Designing a nanobody against ImmR

The target is ImmR, a helix-turn-helix transcriptional regulator from Eubacteriales, possibly represented here by a single domain. The binding site is a patch of helices and adjoining loops.

Target sequence: MSKEEIASRLRAAREKAGYKQEDIANILGVTPQKVSSFETGRTRVDVDTLVTLCKLYNVDANDIMGIAPPEKNPLDRLITVYTRSRKNLSQEEKMRLARIILSDDDDEE

Starting nanobody: QVQLVESGGGLVQPGRSLRLSCAASGYDFSENQFAWYRQAPGKQRELVASINIDGFALYADSVKGRFTISRDNGKNTVYLQMNSLKPEDTAVYYCNVPGDEYWGQGTQVTVSS

Predicted starting complex, target first:
């Protein structure tokens, strides 16, 4: 993932969390221009600062950096989505998912 | 229908302590971050402390080590414990859900001899 994409994701996370650049500058003890600089990719953000901001913004630092978590294969992604959603699925919908999961891949007909 | 009511401000001598409270209603309290801001006369409102949904807190450098933000999800209340108060801490203090348009009346803190 490019340096500019990481910076853009940090800016988006700040905006979604509702903080202004001045707020972040005040927390970090830096100028607002420094915050703008690492949100455009002009300045490198160090790891300690990145982790701190991700906690403040309530986002996963791996998502900001584009580092795949250990469960990034398609199965792990399906498990993650299902786990987040299963309380909203009806019993019939759960049974449908179970049938799909248990079906043999050779049944592509 | 949302409401934030700050209280606990007052006039105190330098070096003393105050505890601010913020009663929140109309929010899904446990699903929101909360923050304390302050505004001194003639200055812009500034972030002082923030606490996320997991209880992780961050502080402005000017108050680090002296102020503590906390939350009680059972009482829908956010607190700011302010120790070792200085004249520079004189301001109206507001709690807020960052990014939300609603602001309460605030509570005045005056630190003076």
């Amino acid at each position: 993932m490019s340096k500019e994409e990481i910076a853009s994701r940090l800016r988006a996370a700040r905006e979604k969390a509702g903080y202004k650049q001045e707020d972040i500058a005040n927390i970090l003890g830096v100028t607002p221009q420094k915050v703008s600089s690492f949100e455009t990719g002009r300045t490198r953000v160090d790891v300690d600062t990145l982790v701190t901001l991700c906690k403040l913004y309530n986002v996963d630092a791996n998502d900001i950096m584009g580092i795949a978590p250990p469960e990034k294969n398609p199965l792990d992604r399906l498990i993650t989505v299902y786990t987040r959603s299963r309380k909203n699925l009806s019993q019939e919908e759960k049974m449908r998912l179970a049938r799909i999961i248990l079906s043999d891949d050779d049944d592509e007909e | 229908q949302v409401q934030l009511v700050e209280s606990g401000g007052g006039l105190v001598q330098p070096g003393r302590s105050l505890r601010l409270s913020c009663a929140a209603s109309g929010y899904d309290f446990s699903e929101n971050q909360f923050a304390w801001y302050r505004q001194a006369p003639g200055k812009q409102r500034e972030l002082v402390a923030s606490i996320n949904i997991d209880g992780f807190a961050l502080y402005a450098d000017s108050v680090k080590g002296r102020f503590t933000i906390s939350r009680d999800n059972g009482k829908n209340t956010v607190y700011l414990q302010m120790n070792s108060l200085k004249p520079e801490d004189t301001a109206v203090y507001y709690c807020n859900v960052p990014g939300d348009e609603y602001w309460g009346q605030g509570t005045q803190v005056t630190v003076s001899s």

All structures and effects on binding come from computation, and nothing has been measured. Residues are numbered sequentially along each chain, without an antibody scheme. Each mutation is made in the best nanobody so far, called the parent sequence.

1. The binder's Gln33, in CDR1, hydrogen-bonds to the target's Tyr19 and Leu56 backbone. How does the p.Gln33Arg variant bind compared with the starting design? It is predicted to bind more tightly and becomes the parent sequence. Arginine lies against the target's Ala17 and Tyr19 and hydrogen-bonds to its Asn58 and Tyr57 backbone. The binder's Asn52 and Asp54 also engage Asn58, so a better hold on that loop probably helps.

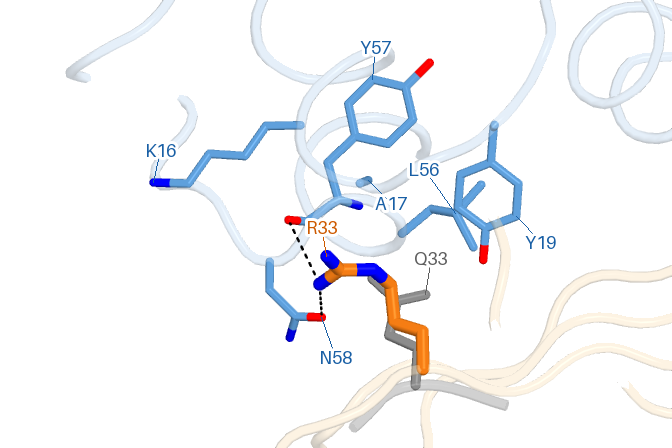
The p.Gln33Arg mutation near the target's Ala17, Tyr19, Tyr57 and Asn58, with the old side chain gray, the new one orange and target residues blue. Here and below, any dashes link polar atoms that lie close in one sampled model; the text goes by what most predictions agree on, which may be fewer bonds.

2. The binder's Pro98, in CDR3, rests against the target's Gly18 and Tyr19. True or false: p.Pro98Leu strengthens binding? False; predicted binding is essentially unchanged, and proline stays. Leucine covers the same residues, although the binder's Gly99 loses its backbone hydrogen bond. Either nonpolar side chain seems adequate.

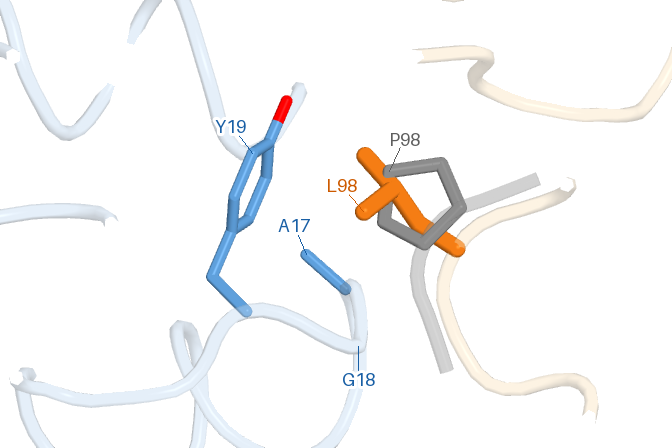
The p.Pro98Leu mutation beside the target's Gly18 and Tyr19.

3. The binder's Gly99, in CDR3, shares a backbone hydrogen bond with the target's Gly18. What is the predicted effect of p.Gly99Asp? Negative, and strongly so. The variant cannot be placed reliably on the target. Such close backbone contact may leave little room for a charged side chain.

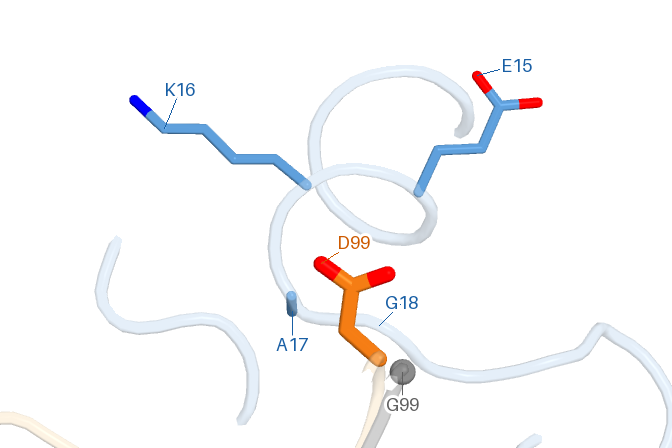
The p.Gly99Asp variant laid onto the parent's pose, near the target's Glu15, Ala17 and Gly18.

4. The binder's Arg33 reaches from the target's Ala17 and Tyr19 to Tyr57 and Asn58. Does p.Arg33Lys affect binding? It seems to: predicted binding weakens. Lysine stays against Ala17 and Tyr19, bonding to the Ala17 backbone, but loses the bonds to Tyr57 and Asn58. Contacts also shift around the binder's Leu47 and Asp61. Positive charge alone is apparently insufficient.

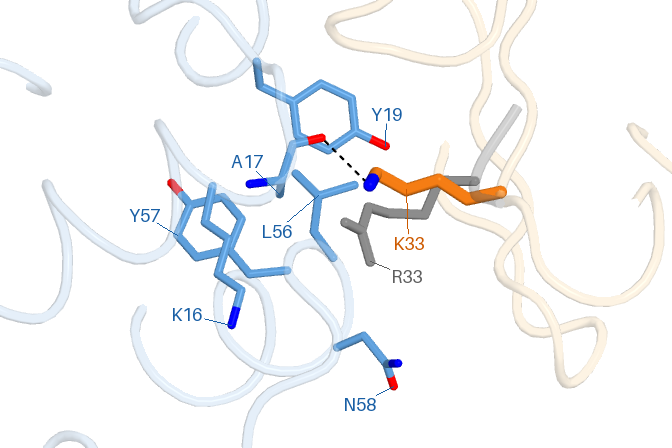
The p.Arg33Lys mutation among the target's Ala17, Tyr19, Tyr57 and Asn58.

5. The binder's Leu58, in CDR2, nestles against the target's Ile27, Thr52 and Leu56. Should you expect p.Leu58Lys to leave binding intact or change it? Change it, much for the worse, according to the prediction. No dependable arrangement of the complex emerges. Burying a charge against this largely hydrophobic patch is probably costly.

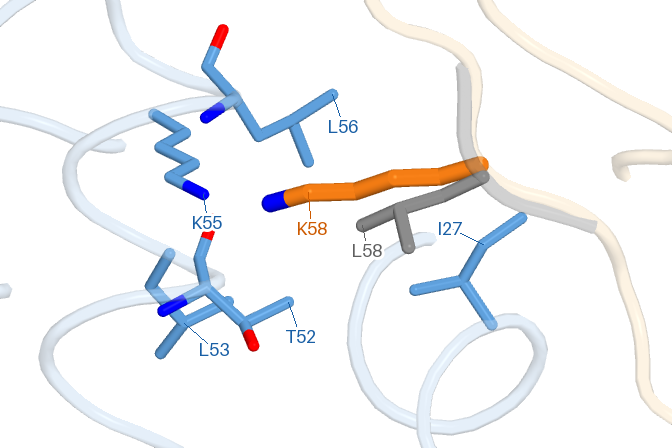
The p.Leu58Lys variant laid onto the parent's pose, facing the target's Ile27, Thr52 and Leu56.

6. The binder's Asp54, in CDR2, hydrogen-bonds to the target's Asn58. How does the p.Asp54Tyr variant compare with the parent sequence? It is predicted to bind far more weakly, and its position on the target is uncertain. A bulky ring may be a poor substitute for a compact hydrogen-bond acceptor.

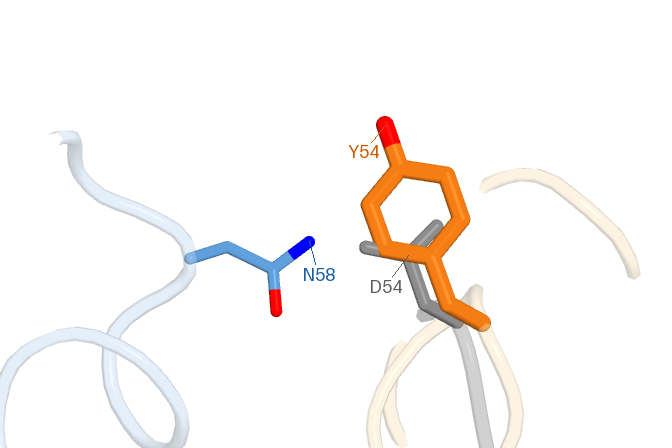
The p.Asp54Tyr mutation near the target's Asn58.

7. True or false: p.Asp54Ser, replacing the same binder partner of the target's Asn58, strengthens binding? False; modelled binding gets weaker. Serine only grazes Asn58, and the binder's Asn52 loses contact with the target's Leu56. Though polar, serine may be too short to keep the bond.

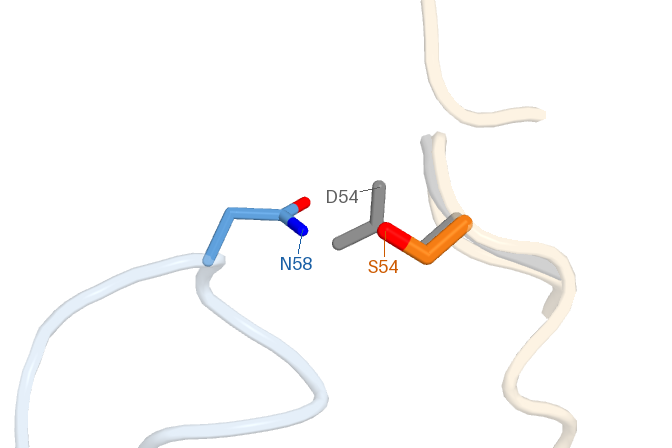
The p.Asp54Ser mutation near the target's Asn58.

8. What does p.Pro98Glu do to binding, given that the binder's proline sits against the target's Gly18 and Tyr19? Weakens it, sharply, in the prediction. No trustworthy bound structure results. Since leucine is tolerated, the charge is a likelier culprit than the missing proline ring.

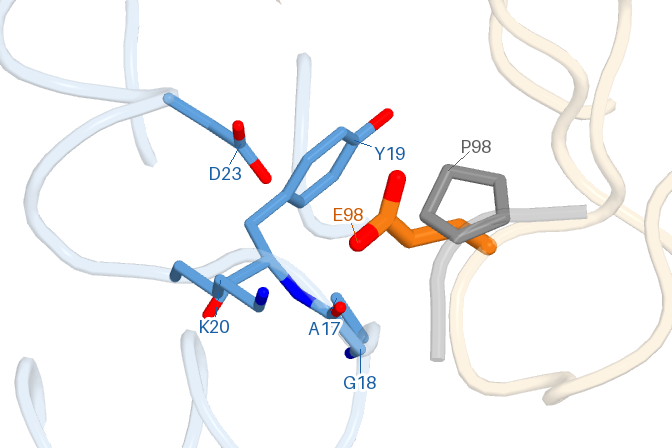
The p.Pro98Glu variant laid onto the parent's pose, near the target's Gly18, Tyr19 and Asp23.

9. Does p.Arg33Ile, replacing the binder residue that bonds to the target's Tyr57 and Asn58, affect binding? It seems to: computed binding weakens. Isoleucine touches only the target's Tyr19, and the binder's Asp54 also lets go of Asn58. A side chain without polar groups probably cannot support this network.

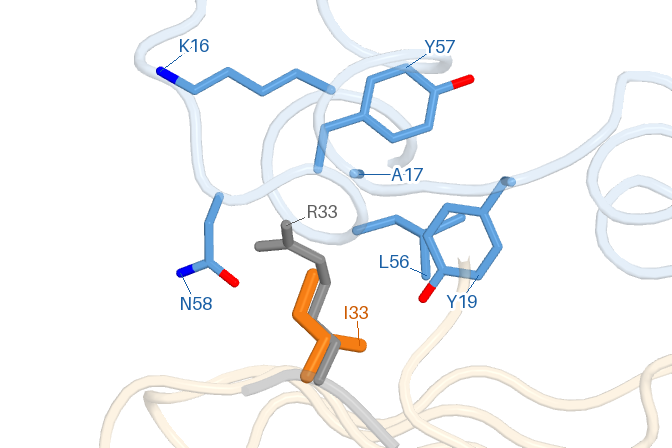
The p.Arg33Ile mutation among the target's Tyr19, Tyr57 and Asn58.

10. The binder's Arg33 both covers the target's Ala17 and Tyr19 and bonds to its Tyr57 and Asn58. Should p.Arg33Phe leave binding intact or change it? The expected change is for the worse. The ring touches all four residues without hydrogen bonding, and the binder's Ser50 loses its bond to Tyr19. Filling the space appears not to be enough.

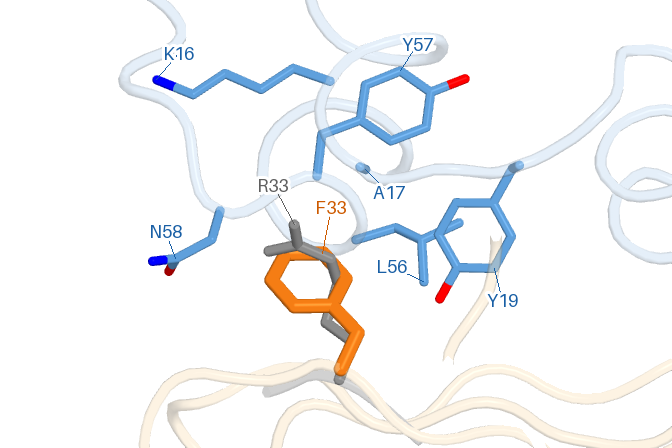
The p.Arg33Phe mutation among the target's Ala17, Tyr19, Tyr57 and Asn58.

11. The binder's Ile53, in CDR2, leans on the target's Asn58 and bonds to it through the backbone. How does the p.Ile53Asn variant compare? It is predicted to bind more weakly than the parent sequence. Asparagine hardly meets Asn58, and the binder's Asp54 loses its bond there too. Isoleucine's nonpolar bulk may keep the loop seated.

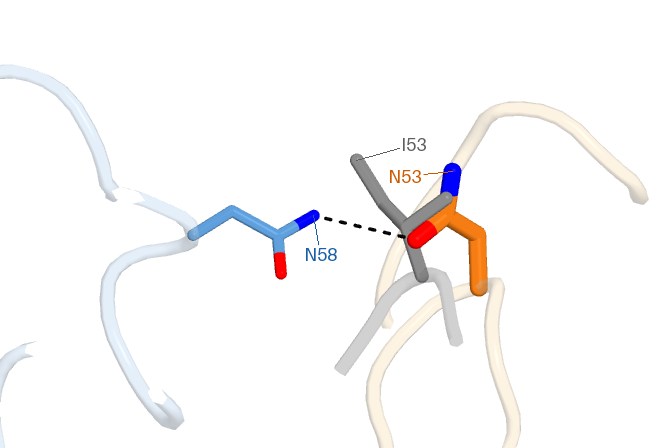
The p.Ile53Asn mutation beside the target's Asn58.

12. The binder's Asn52, in CDR2, hydrogen-bonds to the target's Lys55 backbone and touches Leu56 and Asn58. True or false: p.Asn52Leu strengthens binding? False; predicted binding gets much weaker, with no reliable placement. Leucine is similar in size but would probably leave that backbone without its polar partner.

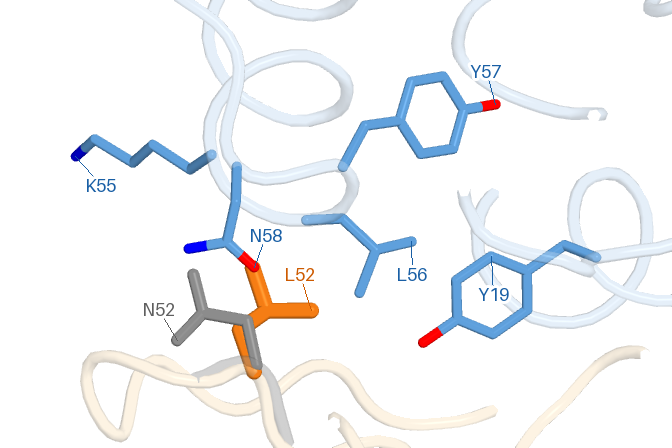
The p.Asn52Leu variant laid onto the parent's pose, near the target's Lys55, Leu56 and Asn58.

13. What is the predicted effect of p.Arg33Met, which replaces the binder's link to the target's Tyr57 and Asn58? Strongly negative. Methionine spreads across the target's Ala17, Tyr19, Leu56, Tyr57 and Asn58 without hydrogen bonds, and the binder's Asp54 loses its own. Missing polar links probably contribute, but the contacts do not explain why it fares worse than isoleucine or phenylalanine.

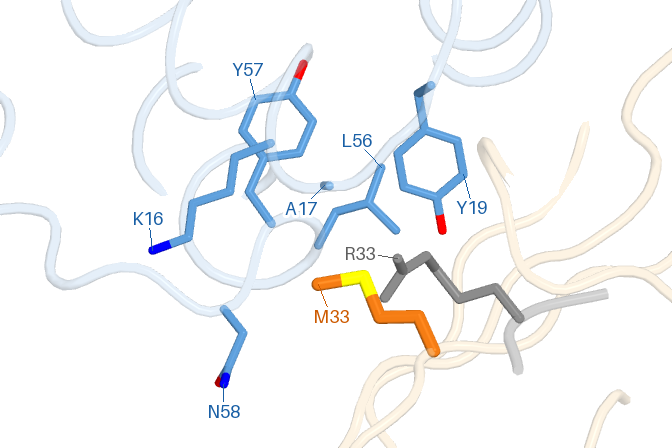
The p.Arg33Met mutation among the target's Ala17, Tyr19, Leu56, Tyr57 and Asn58.

14. Does p.Pro98Lys, at the binder's contact with the target's Gly18 and Tyr19, affect binding? It seems to: modelled binding weakens. Lysine touches the target's Ala17 instead, while the binder's Arg33 trades its Asn58 bond for bonds to the Ala17 and Gly18 backbone. Neither charge tried seems to suit position 98.

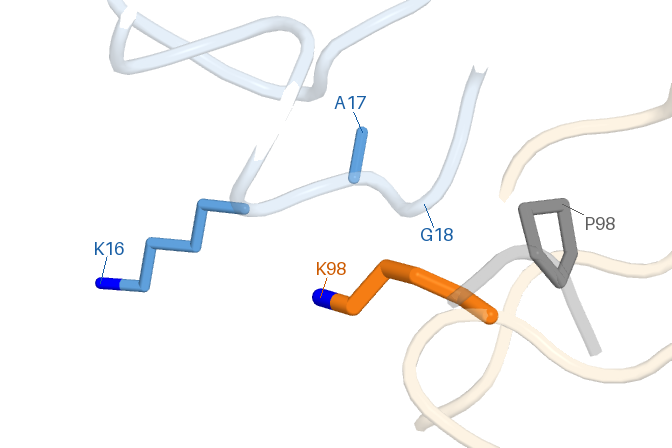
The p.Pro98Lys mutation near the target's Lys16, Ala17 and Gly18, with the old binder laid onto the new pose.

15. The binder's Asn32, in CDR1, makes no lasting contact with the target. Should you expect p.Asn32Lys to leave binding intact or change it? Change it, for the better, in the prediction, and this variant becomes the parent sequence. Lysine has no consistent target partner either, so direct contacts do not explain the gain.

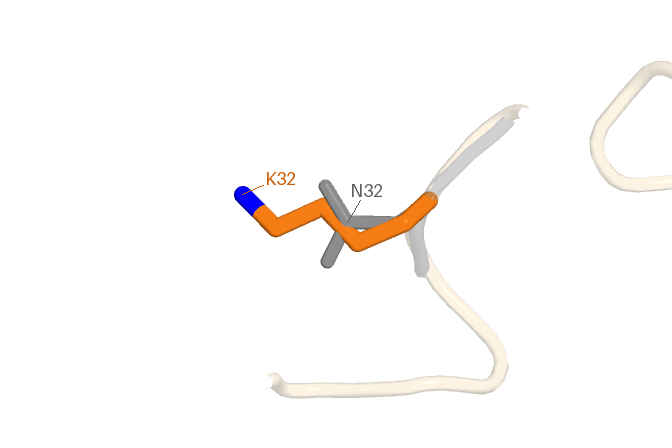
The p.Asn32Lys mutation, with no target residue close enough to be drawn.

16. In the new parent sequence, Arg33 touches the target's Ala17 and hydrogen-bonds to Asn58. How does the p.Arg33Asn variant compare? It is predicted to bind more tightly and is carried forward. Asparagine hydrogen-bonds to the target's Tyr19, Asn58 and Leu56 backbone, while the binder's Asn52 takes over from Asp54 in bonding to Asn58. The small amide probably succeeds by combining the original glutamine's bonds with arginine's link to Asn58.

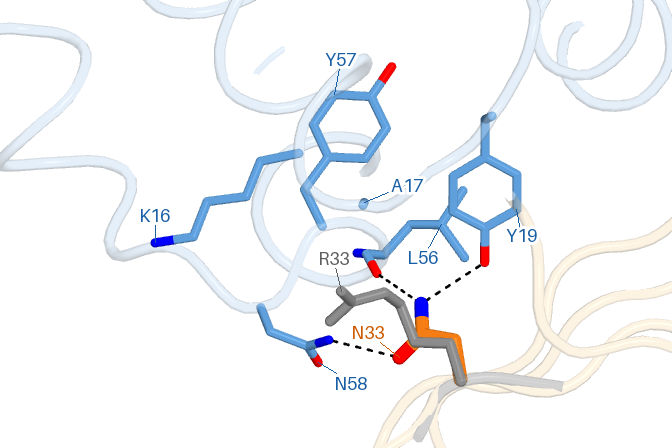
The p.Arg33Asn mutation among the target's Tyr19, Leu56 and Asn58.

17. The binder's Ser50, in CDR2, touches and hydrogen-bonds to the target's Tyr19. True or false: p.Ser50Ile strengthens binding? False; computed binding gets far weaker. Isoleucine contacts the target's Tyr19 and Leu56, but the hydrogen bond disappears. The binder's Asn33 also loses its bond to Tyr19, and its Tyr37 leaves the target's Asp23. Added bulk probably disrupts this polar cluster.

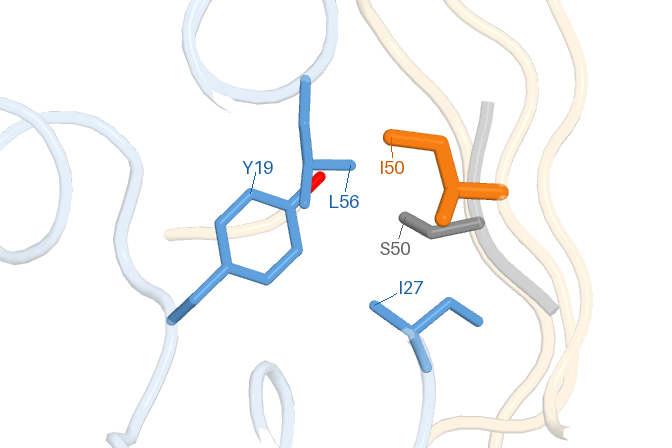
The p.Ser50Ile mutation near the target's Tyr19, Ile27 and Leu56.

18. The binder's Tyr59, in CDR2, just brushes the target's Ile27. What is the predicted effect of p.Tyr59Phe? Neutral, so tyrosine stays. Phenylalanine only skims the target's Asn26 and Ile27, suggesting that the hydroxyl contributes little.

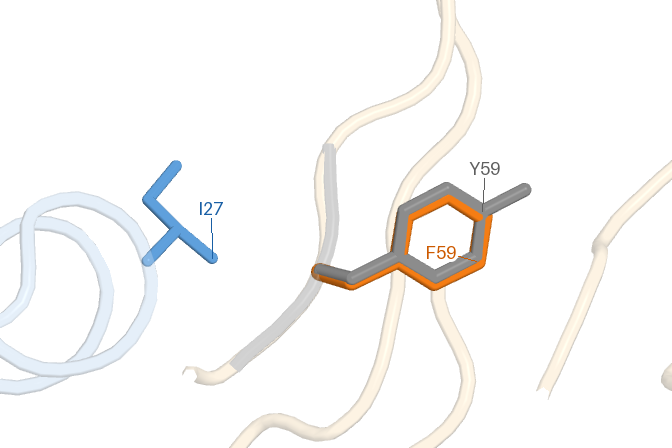
The p.Tyr59Phe mutation near the target's Ile27.

The best design comes from trial 16 and differs from the start by p.Asn32Lys and p.Gln33Asn, the latter reached through arginine. It is predicted to bind far better than the starting nanobody, with a confidently modelled interface.

Final nanobody: QVQLVESGGGLVQPGRSLRLSCAASGYDFSEKNFAWYRQAPGKQRELVASINIDGFALYADSVKGRFTISRDNGKNTVYLQMNSLKPEDTAVYYCNVPGDEYWGQGTQVTVSS

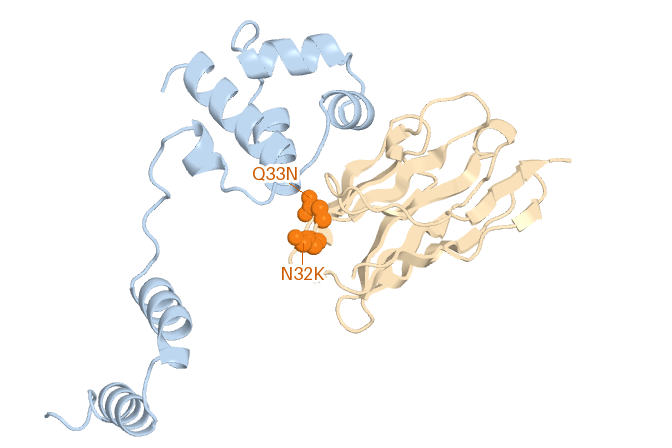
The whole final complex, with the target pale blue, the binder pale orange and the side chains changed from the start shown as orange spheres.

The predictions favor a binder that links the target's Tyr19 to its Lys55–Asn58 stretch through hydrogen bonds. Small polar side chains serve best, namely the binder's Asn33, Ser50 and Asn52, and nonpolar replacements at all three positions fare worse. Beside the target's Asn58, the binder's Ile53 and Asp54 outperform the alternatives tried, although Asp54's bond is absent from the final design.

Around this center, the models favor the binder's hydrophobic Leu58 against the target's Ile27, Thr52 and Leu56. By the target's Gly18, they favor proline or leucine at binder position 98 and glycine at 99. The binder's Tyr37, Leu47 and Phe56 also carry the interface, meeting the target's Asp23, Ile27 and Lys55 respectively, but remain untested. Lysine is preferred at binder position 32 for reasons that are unclear. The predictions argue against charges at binder positions 58, 98 and 99, extra bulk at 50 and 54, and trading the central hydrogen bonds for nonpolar contact.